This site on a thioredoxin-like protein from Rubritalea poses an awkward chemical problem: its few leucines and prolines lie among lysines, arginines and acidic residues. An antibody has to cover the nonpolar patches without stripping water from charges it cannot pair.

Target sequence: MNIIKKLSITLFALLAFSGISLAGDGWMTNIEQALAKAKTSKKPVMVEFTGSDWCPPCIRMHKQVFSKDEFLKKASKGFILVKIDIPNGNKDLRAKNEPVLQKHKVRGVPTVIVFSPEGTELDRFTASSYPDVKSFLAKLKESLKS

Starting antibody Fv: VH: QVQLQQSDAELVKPGASVKISCKASGYNLTQSLVHWAKQKPEQGLEWIGYIIADNGSTKYNEKFKGKATLTADKSSSTAYMQLNSLTSEDSAVYFCKRSTKDHWGQGTTLTVSS VL: DIQMTQSPASLSVSVGETVTITCRASENIDNFLAWYQQKQGKSPQLLVYAASYLEDGVPSRFSGSGSGTQYSLKINSLQSEDFGSYYCQHILKLPYTFGGGTRLEIK

Predicted complex (target, then binder):
């Protein structure tokens, strides 16, 4: 099913192409799969690099922004959401994802990178600089100015 | 106030190189990408490339690969574009721009004259 | 490369008139389009991004519209300070190409 007949921030039927790398809350966990989906849907990709169980600003961002229904509803209309986690309590996941941070030259967490649908970097920023849903969504909109 | 201050106009001979600077003030250079563009008088704009100032990664318009080299110095909050093997076709105004914000440098005029 | 065809190349119009400038992309750019104004001797200034969002501080007489491959910038009730050049640019994929520009002349 082609869910992109018209590129719009108000896309409703995004779930028709659910990836195998979903985190169970609408976040994908594989950047290459997200970028492949982005090319078809013509949506930008927001990647959050995080340390979910050790990074205090990362934990705060999860609580205050990324877990909120308002954020998920509004952000997923315009962006494919990806989470790349490097937890201390899951060594296999950390080992899988640390090379991903290296590939994208991410030096710390929490970092967000915004990619165009074709995989070009539009923006990168420290997530905790935008500590509430309203300010974070405004920053995502700014990323489209590139 | 946020400002991108570019280096002064340059008059150079063919075959030389120049390094145009773009100094950022009022924000942290590492918080954004820096784009570069070329404009000949009375002509359109051409996108040259960008640099991710935080880590030095670059992307170039294929037309400018080998001609332009983008670097950044975080300690001085300055992005640079070096232009090599200059010819009269490189005579133009060159702009830097902060990504995600409408902050442009004032432009640097380059004149390549024999 | 995505080609951006901008029209018209130039216009002469009077203050108070309404102007529409168009930009056609050689392939679907899905609203990854910006409009810039450039006054003579100055750097470009952002007017519209993502096809239809007005940049903060830009007068409401400016508006952007369009989708797919067809985009427009509209200026209602033209003012004398609107004289200059206008460029579209896509940011869907590299290279981020500009349209050829539209020179707007008053009178």
């Amino acid at each position: 099913m082609n869910i992109i007949k018209k590129l719009s921030i108000t896309l409703f039927a995004l779930l028709a192409f659910s990836g195998i790398s979903l985190a169970g809350d609408g976040w994908m966990t594989n950047i290459e799969q997200a970028l492949a989906k982005a090319k078809t849907s013509k949506k930008p990709v927001m990647v959050e690099f995080t340390g979910s169980d050790w990074c205090p600003p990362c934990i705060r961002m999860h609580k205050q922004v990324f877990s909120k229904d308002e954020f998920l509803k509004k952000a997923s209309k315009g962006f494919i959401l990806v989470k790349i986690d490097i937890p201390n309590g899951n060594k296999d996941l950390r080992a899988k994802n640390e090379p991903v941070l290296q590939k994208h030259k991410v030096r710390g967490v929490p970092t967000v990178i915004v990619f165009s649908p074709e995989g070009t970097e539009l923006d990168r920023f420290t997530a905790s600089s935008y500590p509430d849903v309203k300010s974070f969504l405004a920053k995502l909109k700014e990323s489209l100015k590139s | 106030q946020v400002q991108l201050q570019q280096s002064d106009a340059e008059l150079v001979k063919p075959g030389a190189s120049v390094k145009i600077s773009c100094k950022a003030s009022g924000y942290n250079l590492t918080q954004s990408l820096v784009h570069w563009a070329k404009q000949k008088p009375e002509q359109g704009l051409e996108w040259i490339g960008y640099i991710i100032a935080d880590n030095g990664s670059t992307k170039y318009n294929e037309k400018f690969k080998g001609k332009a080299t983008l670097t950044a110095d975080k300690s001085s909050s300055t992005a640079y574009m070096q232009l090599n093997s200059l010819t009269s076709e490189d005579s133009a105004v060159y702009f830097c721009k902060r990504s995600t914000k409408d902050h442009w440098g004032q432009g640097t005029t380059l004149t390549v004259s024999s | 490369d995505i080609q951006m065809t901008q029209s018209p190349a130039s216009l002469s119009v009077s203050v108070g008139e309404t102007v529409t400038i168009t930009c056609r992309a050689s392939e679907n750019i899905d609203n990854f389009l910006a409009w810039y104004q450039q006054k003579q001797g100055k750097s470009p200034q952002l007017l519209v991004y993502a096809a239809s969002y007005l940049e903060d501080g830009v007068p409401s007489r400016f508006s952007g519209s369009g989708s797919g491959t067809q985009y427009s910038l509209k200026i209602n009730s033209l003012q004398s300070e609107d004289f200059g050049s206008y460029y579209c640019q896509h940011i869907l994929k590299l290279p981020y190409t500009f349209g050829g520009g539209t020179r707007l002349e008053i009178k």

All structures here are computed, and each verdict comes from a predicted interface score, not a measured affinity. Numbering runs sequentially along each chain. Antibody residues are marked heavy or light, and unmarked residues are the target's. The parent is the best design so far.

## Heavy 28

Changing heavy asparagine 28 to threonine leaves the score level, so the parent stays. Neither side chain at this CDR-H1 position keeps a steady hold on the target.

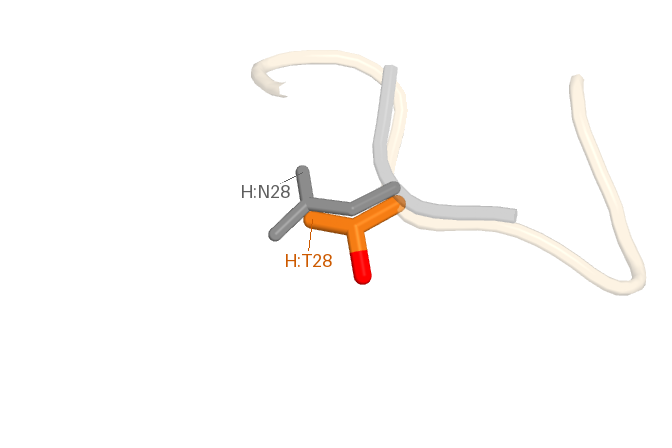
Heavy asparagine 28 to threonine, with the old side chain gray and the new orange; target residues, blue in other close-ups, are too distant to draw. Each close-up shows one of several predicted models, with close polar atoms joined by dashes; some don't hold up in repeat predictions, and the text doesn't count them.

## Light 30

Light aspartate 30 to alanine is superior by the score and becomes the parent. Both residues rest against Lys42 from CDR-L1, and nearby light Phe32 now reaches Leu122. An acid beside a lysine looks attractive, but this one forms no salt bridge in the starting model, so it may cost more to desolvate than it returns.

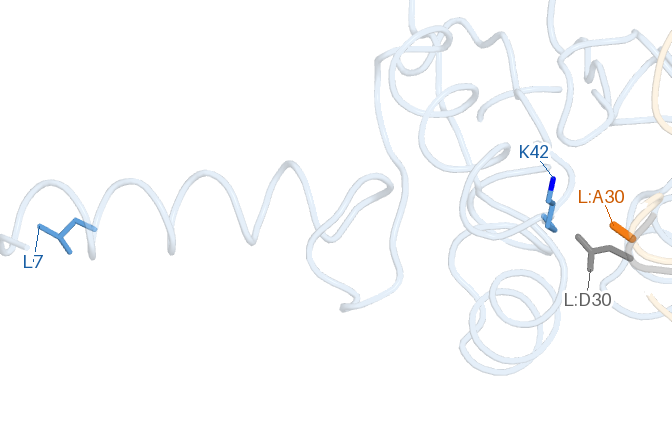
Light aspartate 30 to alanine, with target Leu7 and Lys42.

## Light 96

With light tyrosine 96 to phenylalanine, the mutant is superior by the score and is carried forward. Either CDR-L3 ring lies against Thr120. Losing the hydroxyl may let the neighbours settle better: light Ile91 picks up Leu122, and heavy Tyr50 recovers a hydrogen bond to the Glu121 backbone.

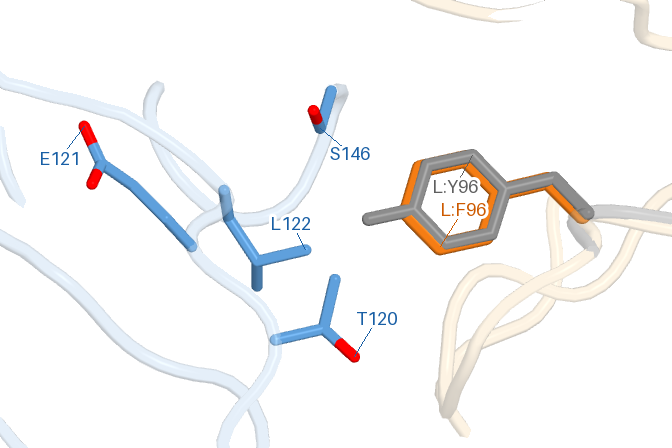
Light tyrosine 96 to phenylalanine, with target Thr120, Glu121 and Leu122.

## Glycine at light 92

Light leucine 92 to glycine is inferior by the score and is dropped. The CDR-L3 backbone still hydrogen-bonds to Ser116, but the side-chain packing against Pro117 and Glu118 disappears, and light Ile91 loses Leu122. That lost coverage is the likely cost.

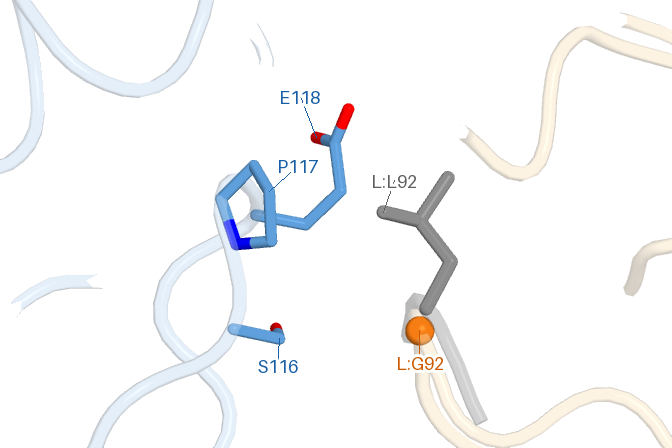
Light leucine 92 to glycine, with target Ser116, Pro117 and Glu118.

## Heavy 54 with light 32, 55 and 94

This mutant combines heavy aspartate 54 to tyrosine, light phenylalanine 32 to tryptophan, light glutamate 55 to isoleucine and light leucine 94 to isoleucine. By the score it is far inferior, and the parent stays.

Two salt bridges give way to simple packing: heavy Asp54 with Arg107, and light Glu55 with Lys145. Light Ile94 only grazes Thr120, heavy Ile52 leaves Arg124, and heavy-chain hydrogen bonds to Lys105 and Lys139 break. Light Trp32 does add a bond to the Lys42 backbone. The lost charge pairs are plausible culprits, though no mutation is isolated.

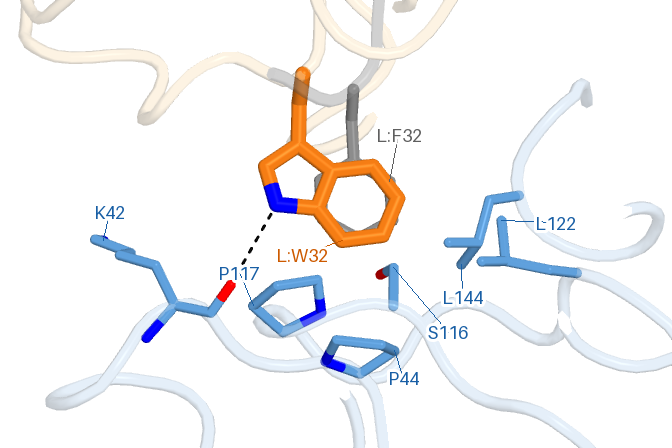
Light phenylalanine 32 to tryptophan, with target Lys42, Pro44, Pro117, Leu122 and Leu144.

## Glutamine at light 92

Light leucine 92 to glutamine scores as inferior and is not kept. The backbone bond to Ser116 and the packing against Pro117 and Glu118 all survive, so the contacts don't explain the result. Perhaps a polar amide suits the proline surface less well than leucine does.

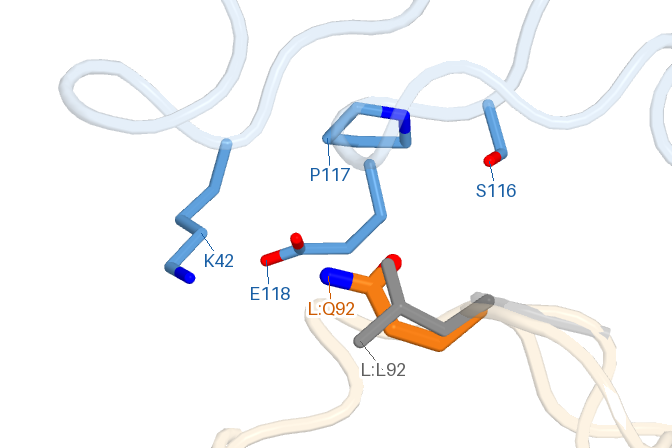
Light leucine 92 to glutamine, with target Ser116, Pro117 and Glu118.

## Heavy 33 with light 30, 32 and 96

Together, heavy leucine 33 to glutamine, light alanine 30 to glutamine, light phenylalanine 32 to aspartate and light phenylalanine 96 to histidine are far inferior by the score, and are discarded.

The mutant cannot be placed reliably on the target, so its contacts are unknown. In the parent, light Phe32 covers Pro44, Pro117, Leu122 and Leu144, light Ala30 meets Lys42, light Phe96 meets Thr120, and heavy Leu33 skims Glu121 through Arg124. Making them all polar probably removes much of the hydrophobic footing.

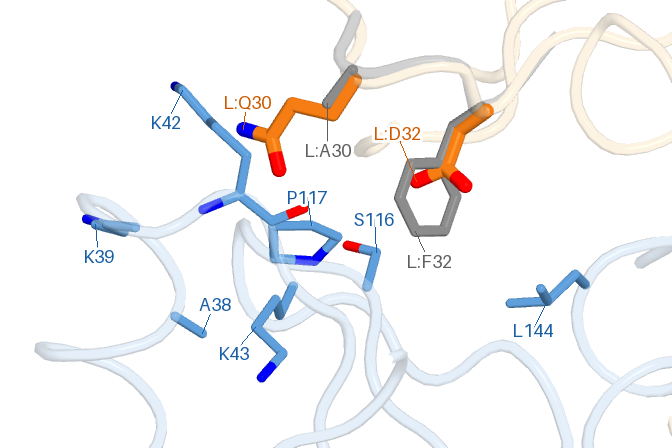
Light phenylalanine 32 to aspartate and light alanine 30 to glutamine, overlaid on the parent's pose, with target Lys42, Pro117 and Leu144.

## Heavy 28, 30 and 100 with light 53

Here the mutations are heavy asparagine 28 to threonine, heavy threonine 30 to glycine, heavy threonine 100 to glycine and light tyrosine 53 to phenylalanine. The result is superior by the score, and all four enter the parent.

Heavy Thr100 in CDR-H3 sits against Asp123, Glu142 and Ser143 and hydrogen-bonds to Lys139, whereas glycine only brushes this area. Heavy 28 and 30 make no lasting contact before or after, and light 53 stays on Lys141. Meanwhile heavy Gln31 gains hydrogen bonds to Thr111 and Thr126 and packs against Arg124, while heavy Tyr50 and heavy Ser57 release Glu121 and Lys105. The glycines may let CDR-H1 seat against the target's strands, but the credit belongs to the set.

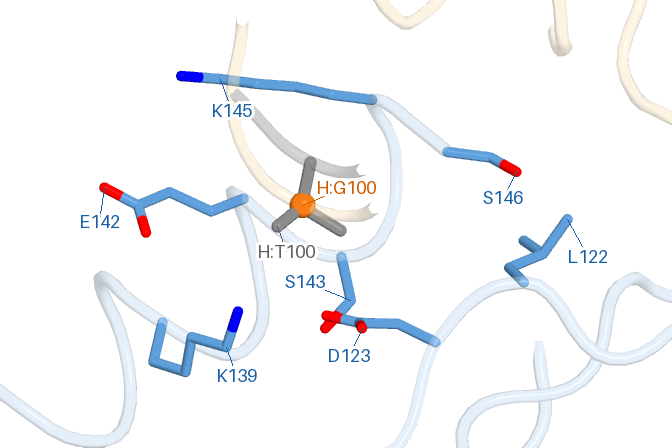
Heavy threonine 100 to glycine, with target Asp123, Lys139, Glu142 and Ser143.

## Heavy 100 with light 30, 32 and 91

Combining heavy glycine 100 to asparagine, light alanine 30 to threonine, light phenylalanine 32 to tyrosine and light isoleucine 91 to aspartate gives a far inferior score. The parent stands.

Heavy Asn100 hydrogen-bonds to the Glu142 and Ser143 backbone, light Asp91 bonds to that of Ser146, and light Thr30 stays on Lys42. However, light 91 loses Leu122, light 32 loses Pro44, heavy Leu33 leaves Glu121 and Asp123, and heavy His35 loses its bond to Ser146. The new hydrogen bonds apparently fail to repay what is displaced.

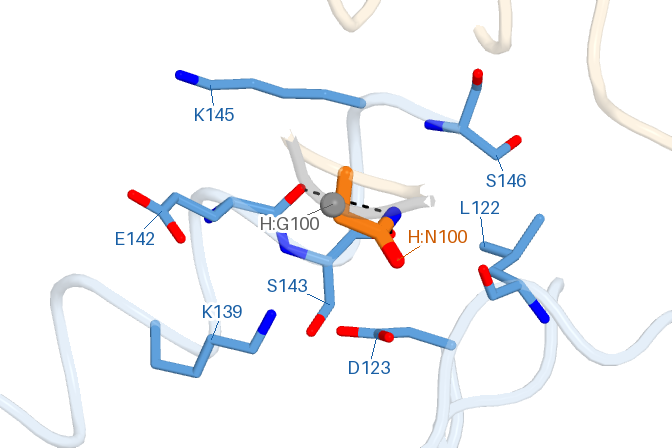
Heavy glycine 100 to asparagine, with target Asp123, Glu142 and Ser143.

## Heavy 30, 100 and 102 with light 30

Heavy aspartate 102 to serine accompanies three reversions: heavy glycine 30 to threonine, heavy glycine 100 to threonine and light alanine 30 to aspartate. The mutant is far inferior by the score and is set aside.

Heavy Thr100 regains Lys139, heavy Tyr50 regains Glu121, and light Asp30 now forms a salt bridge with Lys42. Heavy Ser102 hardly reaches Lys145. Yet heavy Gln31 loses Thr111, Arg124 and Thr126, which fits the idea that one or both glycines help position it.

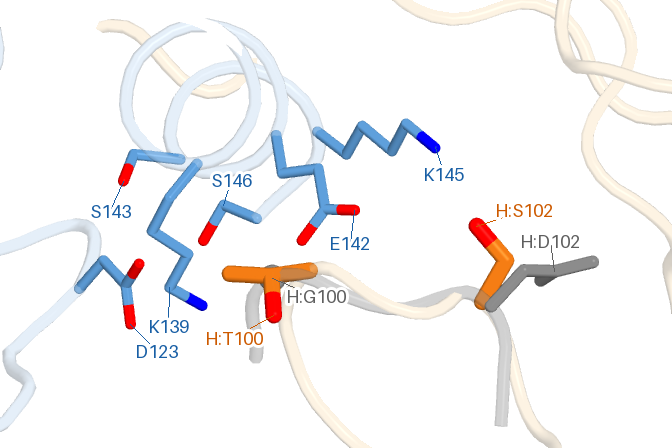
Heavy glycine 100 to threonine and heavy aspartate 102 to serine, with target Asp123, Lys139, Glu142 and Lys145.

## Heavy 32 with light 32, 49 and 92

A mutant carrying heavy serine 32 to glycine, light phenylalanine 32 to isoleucine, light tyrosine 49 to leucine and light leucine 92 to aspartate is far inferior by the score, so nothing is kept.

Light Ile32 retains only Pro117 from the ring's contacts, and framework residue light Leu49 misses Lys141. Light Asp92 adds hydrogen bonds but brings a negative charge close to Glu118. Heavy Gly32 makes a backbone bond with Arg124, while heavy Gln31 loses Arg124 and Thr111. Thinner packing and repulsion probably both contribute.

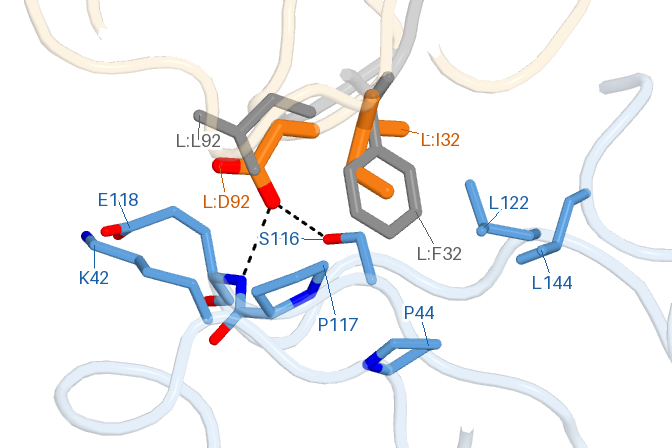
Light leucine 92 to aspartate and light phenylalanine 32 to isoleucine, with target Pro44, Pro117, Glu118 and Leu122.

## Glutamate at light 53

Light phenylalanine 53 to glutamate roughly ties with the parent, which stays. This CDR-L2 residue still lies along Lys141 and adds a salt bridge to it. Any benefit may be offset as heavy His35 loses its Ser146 bond and light Ala50 leaves Leu144.

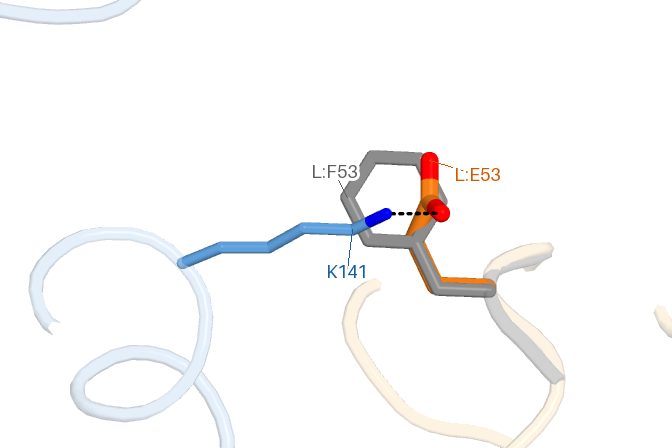
Light phenylalanine 53 to glutamate, with target Lys141.

## Glutamate at light 92

By the score, light leucine 92 to glutamate is inferior, and leucine remains. The backbone bonds to Ser116 and Thr120 persist, as does packing against Pro117 and Glu118. The new carboxylate sits near Glu118 and probably repels it, and heavy His35 also loses its bond to Ser146.

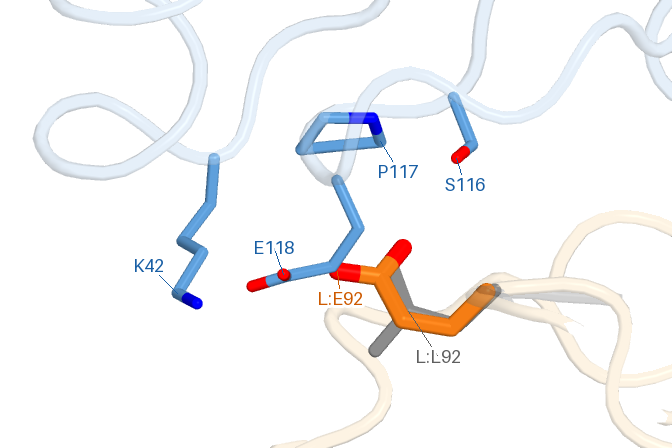
Light leucine 92 to glutamate, with target Ser116, Pro117 and Glu118.

## Heavy 52

Heavy isoleucine 52 to phenylalanine proves far inferior by the score and is dropped. Both side chains meet Arg124 from CDR-H2, but with the ring present heavy Gln31 loses Thr111, Arg124 and Thr126. The extra bulk may push CDR-H1 out of place, a loss that the restored bond from heavy Tyr50 to Glu121 seems unable to cover.

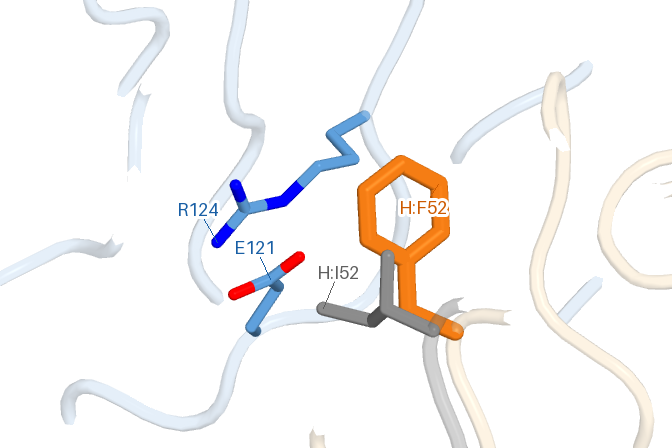
Heavy isoleucine 52 to phenylalanine, with target Glu121 and Arg124.

## Light 91

The score is essentially unmoved by light isoleucine 91 to asparagine, so the parent holds. The amide keeps the CDR-L3 packing against Leu122 and Ser146 and adds hydrogen bonds to Ser146 and the Leu144 backbone. These may just pay for burying a polar group.

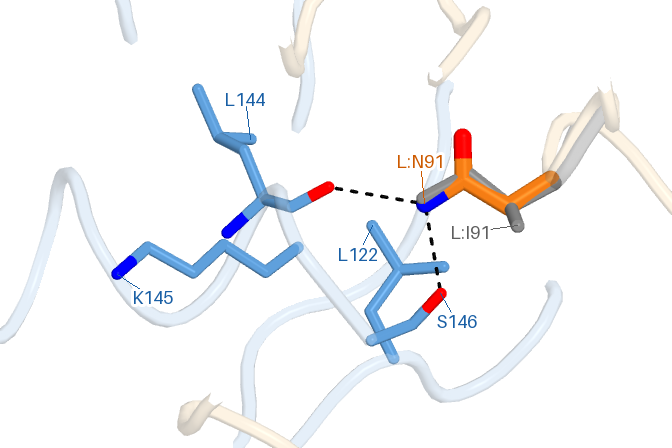
Light isoleucine 91 to asparagine, with target Leu122, Leu144 and Ser146.

## Tryptophan at light 53

Light phenylalanine 53 to tryptophan scores on a par with the parent and is not adopted. The larger ring reaches Leu144 as well as Lys141, but light Tyr49 loses Lys141 and light Ala50 loses Leu144. It seems merely to take over its neighbours' contacts.

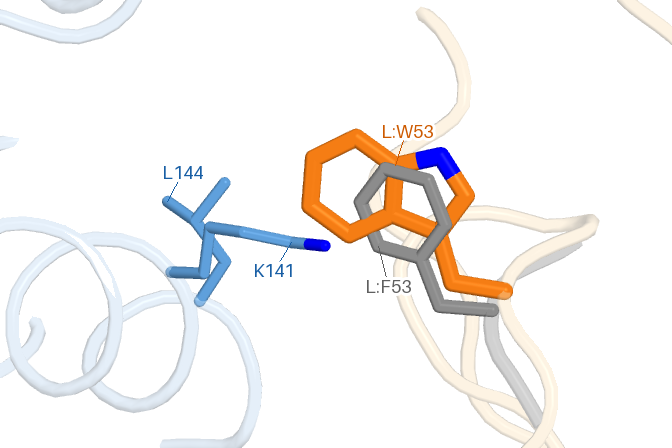
Light phenylalanine 53 to tryptophan, with target Lys141 and Leu144.

## The resulting design

The best design overall is the parent established by the eighth mutant: VH: QVQLQQSDAELVKPGASVKISCKASGYTLGQSLVHWAKQKPEQGLEWIGYIIADNGSTKYNEKFKGKATLTADKSSSTAYMQLNSLTSEDSAVYFCKRSGKDHWGQGTTLTVSS VL: DIQMTQSPASLSVSVGETVTITCRASENIANFLAWYQQKQGKSPQLLVYAASFLEDGVPSRFSGSGSGTQYSLKINSLQSEDFGSYYCQHILKLPFTFGGGTRLEIK

It differs from the start in heavy Thr28, Gly30 and Gly100 and light Ala30, Phe53 and Phe96. It is far superior to the start by the score, and its interface is predicted with confidence.

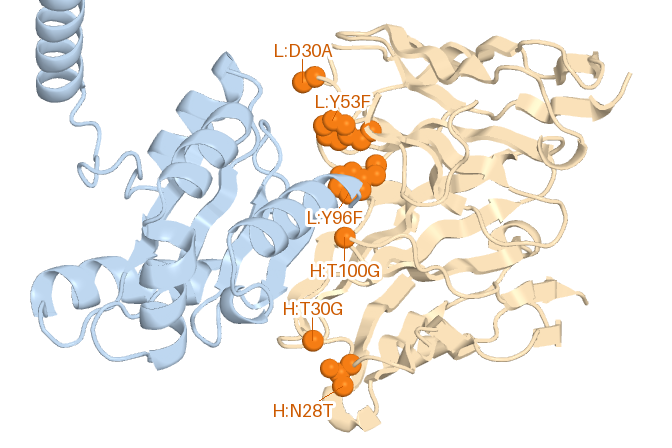
The final complex, with the target pale blue, the antibody pale orange and the changed side chains as orange spheres.

On the light chain, the predictions favor nonpolar coverage of the patch around Pro117, Thr120 and Leu122. That means leucine at light 92, phenylalanine at light 96 and alanine rather than aspartate at light 30. Phenylalanine also looks preferable at light 32, though it is only ever replaced in combinations. Light 53 tolerates glutamate or tryptophan, and light 91 tolerates asparagine.

On the heavy chain, they favor keeping heavy Gln31 against Thr111, Arg124 and Thr126, an arrangement seen with glycines at heavy 30 and 100 and isoleucine at heavy 52. The favored model also retains salt bridges from heavy Lys101 to Glu142 and from light Glu55 to Lys145.

The changes to avoid are an acid beside Glu118, a bulky ring at heavy 52, wholesale polar replacement of the hydrophobic contacts, and extra hydrogen bonds that come at the price of existing packing.